Changing a minibinder against a DUF4375 protein

The target was a DUF4375 domain-containing protein from Planctomycetaceae.

Target sequence: MSERLEEKTNPLMEAVTSDARWELEDELLVQVLGFTLYGYAFGVGRVIFLMDVEDINASVAGQLAALGVGPKYAQGLVEAAFECFMNEEDQSVHSQLVNIGHSHIASEDLSECVESIFKNTETLREHME

Starting minibinder: MEETFSEQYKEYREDLREIIEIMKKFARKLAKTSDPEEKKSYKKQYRELVKKDPKLKKLIDRF

Modelled complex:
Amino acid sequence: MSERLEEKTNPLMEAVTSDARWELEDELLVQVLGFTLYGYAFGVGRVIFLMDVEDINASVAGQLAALGVGPKYAQGLVEAAFECFMNEEDQSVHSQLVNIGHSHIASEDLSECVESIFKNTETLREHME
Amino acid sequence: MEETFSEQYKEYREDLREIIEIMKKFARKLAKTSDPEEKKSYKKQYRELVKKDPKLKKLIDRF
Repeated sequence: MSERLEEKTNPLMEAVTSDARWELEDELLVQVLGFTLYGYAFGVGRVIFLMDVEDINASVAGQLAALGVGPKYAQGLVEAAFECFMNEEDQSVHSQLVNIGHSHIASEDLSECVESIFKNTETLREHME
Repeated sequence: MEETFSEQYKEYREDLREIIEIMKKFARKLAKTSDPEEKKSYKKQYRELVKKDPKLKKLIDRF
């Protein structure tokens, strides 16, 4: 089950982590990637592959941990992203990132999702004073 | 931050927004259901919806 999901998320992760703008020490970028990835993976896993939530969450947490972030950090991010998605009234930055990621299941070319991750990170950085 | 990422979502794939919202509602419904038999019923209903909606079927067939 998770291998089908990872066949779809791996190209996104590879494109992001191979981009010259990628830096693991940039926590803001890691968070934007994590919430965007979660939205995409939840959409693909839940409604296309009909996976259980637990399997989707474990896969995303594992993918984030494989980047080199701590396992507890990855798990906490996934839990926060799930709560954001499930609360329809949540309009926080994190919830918006999850929604953007989810919308990219409709993209024929994931390069738009990759670009949104880096551009949204810079937008957030500019508004953090 | 008044103009957050919501403008990006609204402009992105406006022609597919309805389908994305349907997929979000279904994803949430499945996530709230713990009963295995109820999950099976919702999955079956979703598969029937896919058969009847050409845009949704085309999207899913890409995967």

All structures and binding outcomes described here were computed, and none was measured.

The first trial, F5I, was level with the starting design by the score. Neither phenylalanine nor isoleucine at this position in the binder's first helix gave a reliable placement on the target, so there were no contacts to compare. The starting design remained the current lead.

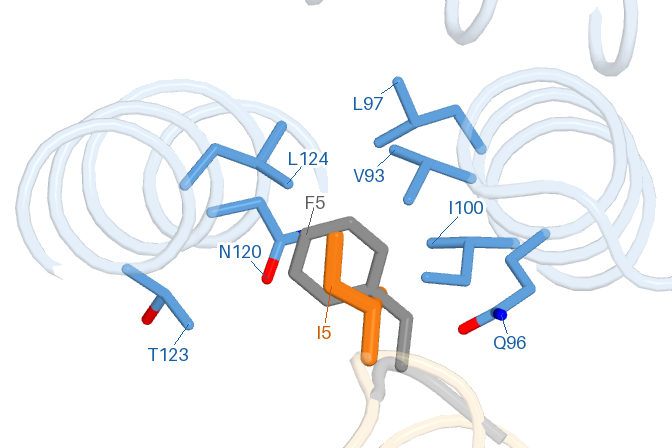
F5I near target Val93, Gln96, Leu97, Ile100 and Leu124, with the old side chain gray, the new one orange and target residues blue. In every panel, a dashed line is a polar contact in that particular model; the text follows the consensus of the predictions, so the two can differ.

E2F proved superior by the score and became the current lead. The binder now settled into a defined position, where Phe2, in its N-terminal loop, lay against target Val93, Leu124 and His127 and made a backbone hydrogen bond to Gln96. An aromatic ring probably suited this largely nonpolar patch better than a charged glutamate, which is costly to bury.

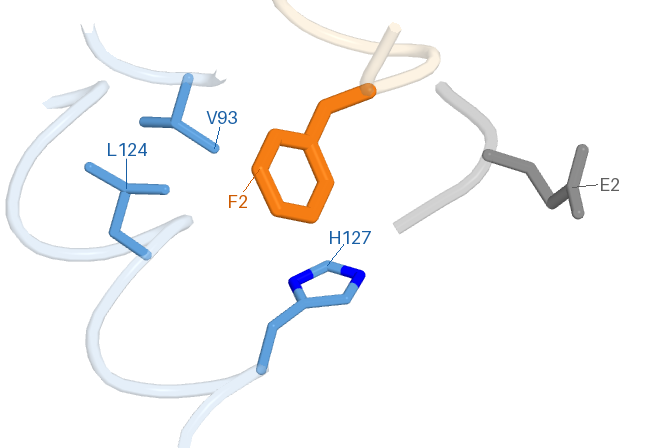
E2F with target Val93, Leu124 and His127.

Next came A27L/R28K, which was inferior by the score and was dropped. In the binder's second helix, Ala27 had rested on target Phe42 and Phe85, while Arg28 had touched Phe85, Met86 and Glu88 and hydrogen-bonded to the Phe85 backbone. The variant could no longer be placed reliably. Leucine may have been too bulky, or lysine a poor substitute for arginine's broad bonding group.

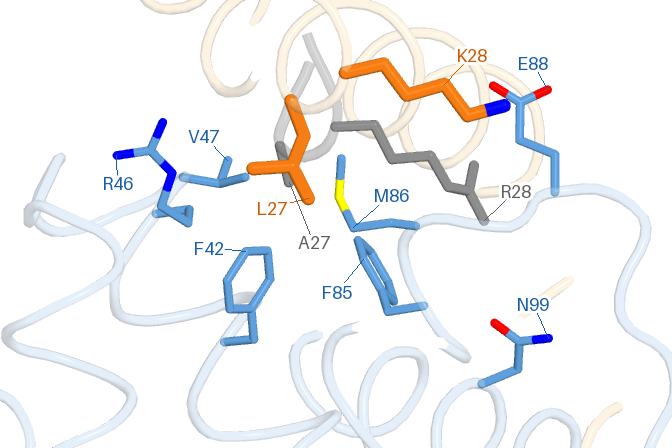
A27L/R28K with target Phe42, Phe85, Met86 and Glu88.

I20M/K32R/K43I was superior by the score, and all three changes were kept. In the second helix, binder Ile20 had touched target Ser103 and Ala106, and the longer, flexible methionine also reached His102 and Ile105. Binder Arg32 kept lysine's contact with target Met86 and added a hydrogen bond to its backbone. In the third helix, Ile43 met target Leu50 as lysine had, but without a charge. Any of these could have helped.

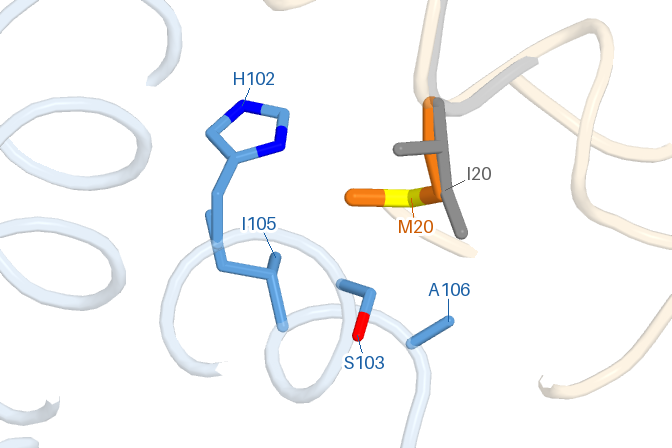
I20M with target His102, Ser103, Ile105 and Ala106.

By the score, Y12N/Y46F was superior and took over as the current lead. Tyr12, in the binder's first helix, had leaned on target His104 and Glu112 and hydrogen-bonded to Ser107 and Glu112. The smaller asparagine bonded to Ser103 instead. Binder Phe46 kept tyrosine's contact with target Val47, and binder Arg62 gained a hydrogen bond to the target's Ile105 backbone. The contacts did not clearly explain the gain.

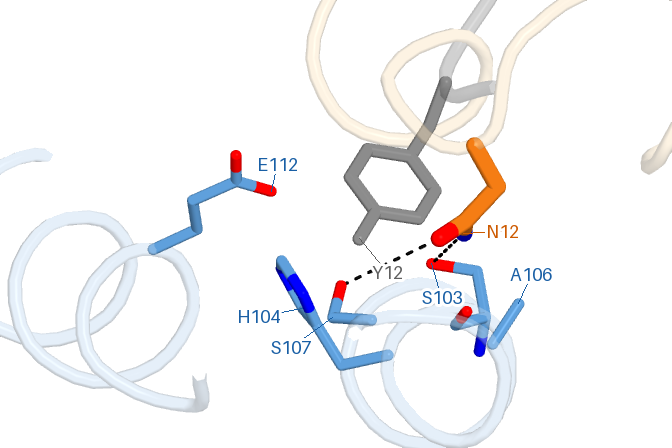
Y12N with target Ser103, His104, Ser107 and Glu112.

N12H/A31Q was far inferior by the score and was discarded. Binder Asn12 had bonded to target Ser103 and binder Ala31 had sat against target Met86, but the variant had no dependable placement. Since position 12 had already accommodated tyrosine, crowding by Gln31 was a plausible cause, though histidine could also have bonded poorly.

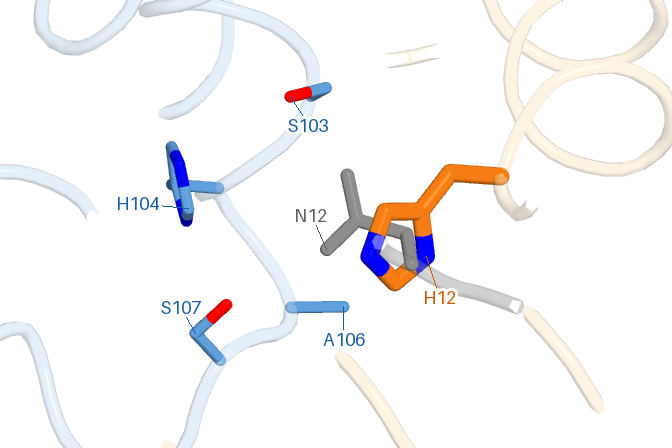
N12H with target Ser103, His104, Ala106 and Ser107.

The trial of T4E/L16N/L59I came out superior by the score and was carried forward. Binder Thr4 and Leu16 had only grazed target Thr123 and Ala106, respectively, whereas Glu4 in the first helix and Asn16 in the following loop made fuller contact. In the fourth helix, Ile59 met target Ile105 and Ala106 just as leucine had. Closer packing may have helped, but no change was tested alone.

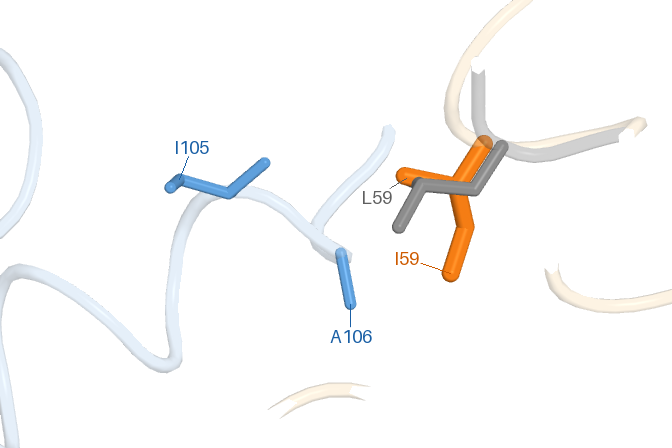
L59I with target Ile105 and Ala106.

F5L/S6E/K39E/K51E was superior by the score and became the current lead. Binder Leu5 kept phenylalanine's contacts with target Gln96, Ile100 and Asn120 but gave up Leu97, Thr123 and Leu124. Binder Glu6 just brushed Gln96, and position 51 stayed clear of the target. In the third helix, Lys39 had earlier been seen near the like-charged target Arg46, and Glu39 now formed a salt bridge with it. Removing repulsion was one possible benefit.

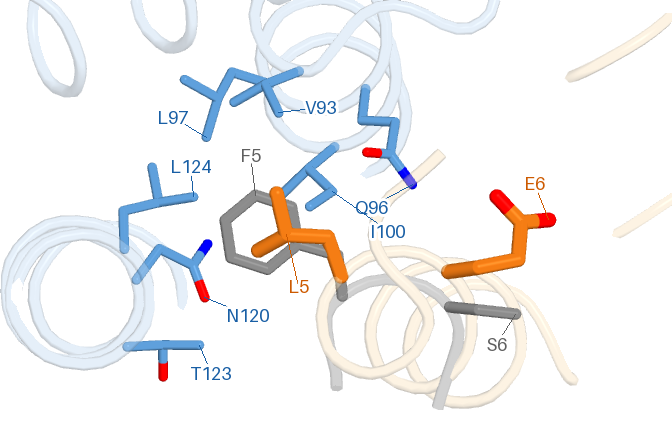
F5L/S6E with target Gln96, Leu97, Ile100, Asn120, Thr123 and Leu124.

E39Q tied with the current lead by the score and was not adopted. Neutral glutamine lost the salt bridge and only skimmed target Arg46. The bridge therefore seemed to add little, and if position 39 had helped in the previous trial, losing the lysine was the likelier reason.

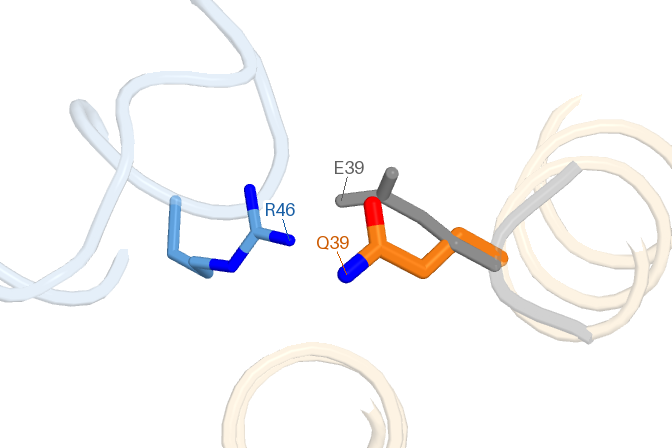
E39Q with target Arg46.

With E14K/A31S, the design was superior by the score, and both changes were retained. Binder position 14 made no lasting target contact with either residue. Ser31 kept alanine's contact with target Met86, lost Phe42 and added a hydrogen bond to Arg46. A small hydroxyl-bearing side chain may have supplied a bond where glutamine had lacked room, although an indirect effect of Lys14 remained possible.

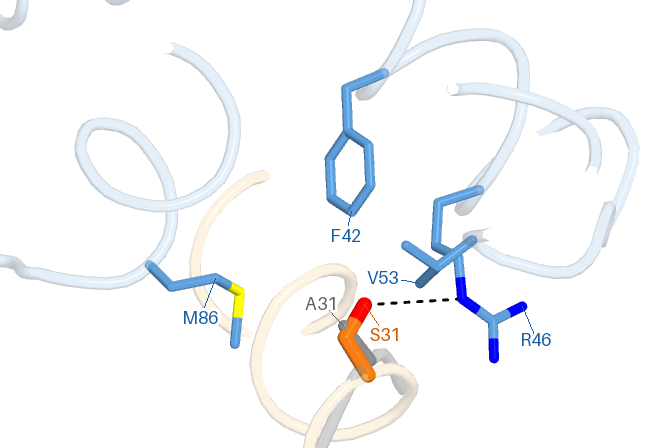
A31S with target Phe42, Arg46 and Met86.

R32N/R62T/F63R was inferior by the score, leaving the current lead in place. Binder Asn32 lost arginine's hydrogen bond to the target's Met86 backbone and its salt bridge with Glu88. Binder Thr62 lost the bonds to the target backbone at Ala106 and Ser107. The terminal Phe63 had nestled among target Lys8, Val44, Ile48, Phe49 and Ile105. Arginine there made new hydrogen bonds but gave up most of that packing and brought positive charge near Lys8. Each loss could have contributed.

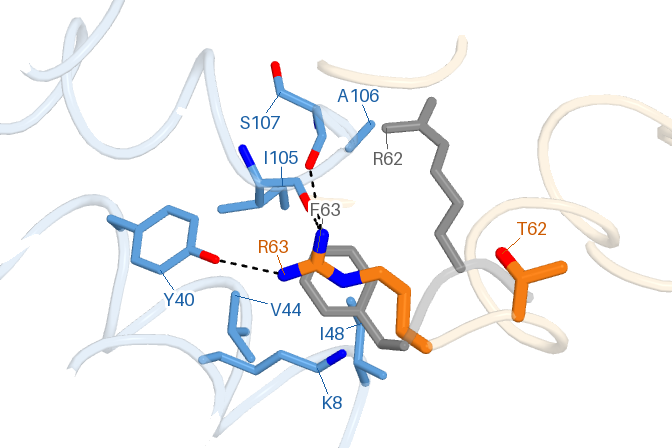
R62T/F63R with target Lys8, Tyr40, Val44, Ile48, Ile105, Ala106 and Ser107.

L5F/Q8K was inferior by the score and was set aside. Restoring binder Phe5 regained contact with target Leu97 and Thr123. However, binder Gln8 had touched target Ile100 and hydrogen-bonded to Asn120, while lysine merely brushed Lys119. Binder Met1, Phe2 and Asn12 also lost hydrogen bonds, suggesting that extra packing did not compensate for a disturbed fit along the first helix.

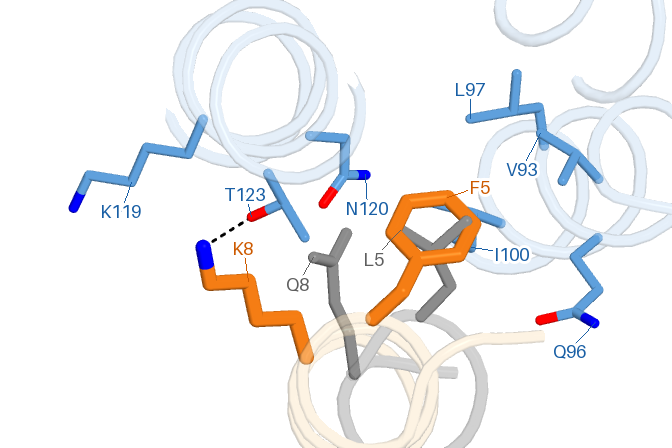
L5F/Q8K with target Leu97, Ile100, Lys119, Asn120 and Thr123.

The score put F46G on a par with the current lead, which kept its phenylalanine. Glycine removed this third-helix position's contact with target Val47, so that contact appeared dispensable.

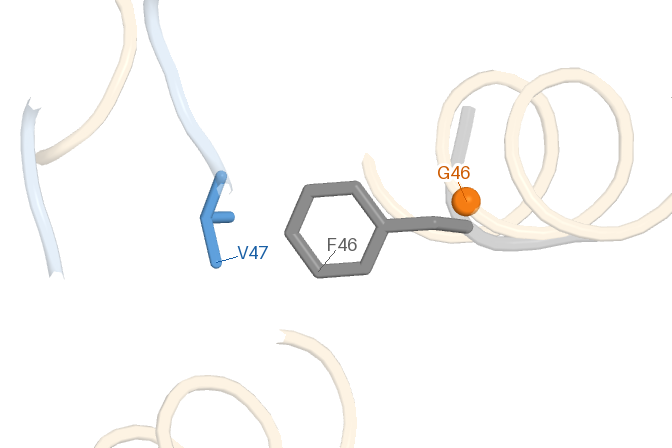
F46G with target Val47.

F2L/Q8S/L30Q/I60W turned out far inferior by the score and was not kept. Binder Leu2 still met target His127 and Gln96 but lost the ring's contacts with Val93 and Leu124. Binder Ser8 lost target Ile100 and Asn120. Binder Gln30 traded packing on target Arg46 for a hydrogen bond to its backbone, and Trp60 touched target Ile48 as isoleucine had. Given the effect of E2F alone, losing Phe2 was a likely contributor.

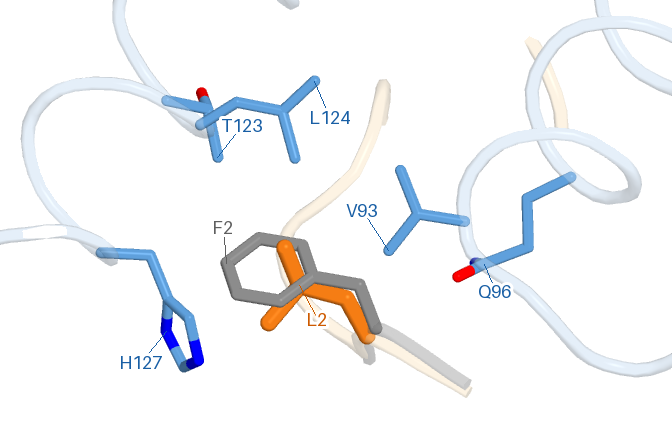
F2L with target Val93, Gln96, Leu124 and His127.

N16D/R28N/F46I/R47Y was inferior by the score and was also dropped. Binder Asn28 hydrogen-bonded to target Glu88 but lost arginine's salt bridge there and its bond to the Phe85 backbone, probably for lack of charge and reach. Binder Asp16 sat closer to target Ala106, Ile46 kept the contact with target Val47, and Tyr47 lost a faint one with target Leu50. Position 28 was the clearest suspect, though not isolated.

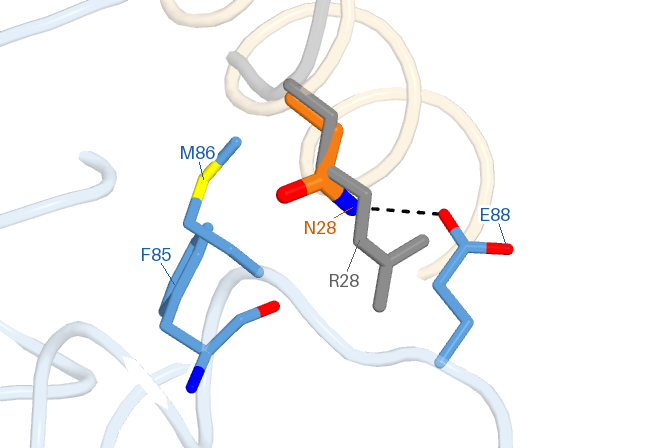
R28N with target Phe85, Met86 and Glu88.

R47V on its own was inferior by the score and was not carried forward. Binder Arg47 had only grazed target Leu50, which hardly explained the result. Binder Ala27 and Ser31 also lost their contacts with target Arg46, so the effect may have been indirect, perhaps because valine supports a helix less well. Losing Arg47 could thus have mattered in the preceding trial too.

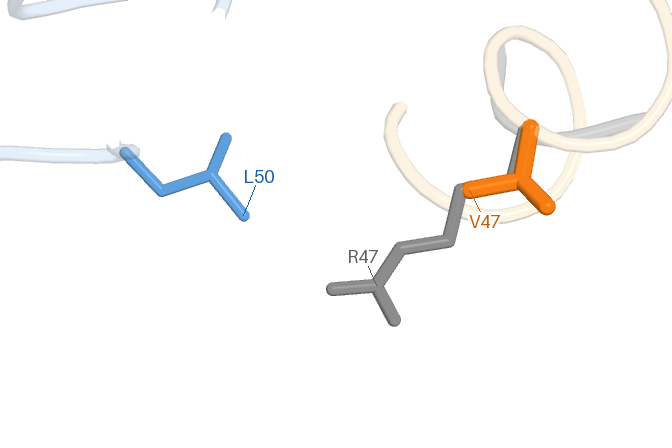
R47V with target Leu50.

The best design overall was the one completed by E14K/A31S. It was far superior to the start by the score and had a confidently predicted interface.

Final minibinder: MFEELEEQYKENRKDNREIMEIMKKFARKLSRTSDPEEEKSYIKQFRELVEKDPKLKKIIDRF

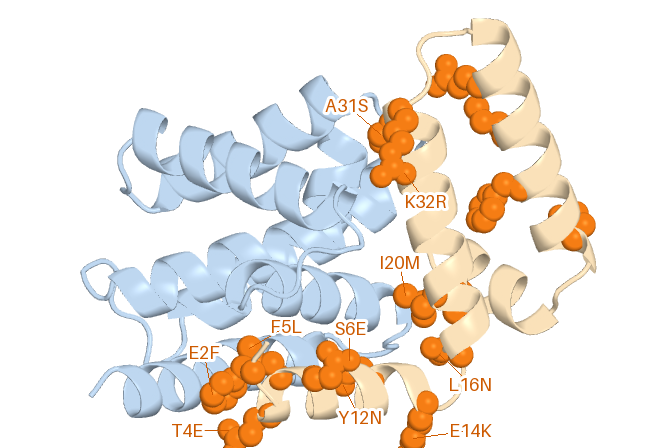
The final complex, with the target pale blue, the binder pale orange and side chains that differ from the start as orange spheres.

Against this target, the predictions favored an aromatic ring at binder position 2, facing target Val93, Leu124 and His127, the only gain traced to a single change. Evidence from combined changes supported Phe63 in the target's nonpolar patch around Ile48 and Phe49, Met20 beside His102, Leu5 on Ile100, and the amides Gln8 and Asn12 bonding to Asn120 and Ser103. It also supported small residues at binder positions 27 and 31, and arginines at 28, 32 and 62 that reached the target backbone, the first two also pairing with Glu88.

The predictions argued for keeping binder Arg47 and for avoiding bulk at 27 and 31, shorter residues in place of those arginines, and probably positive charge facing target Lys8 or Arg46. The salt bridge from binder position 39 and the ring at 46 appeared optional.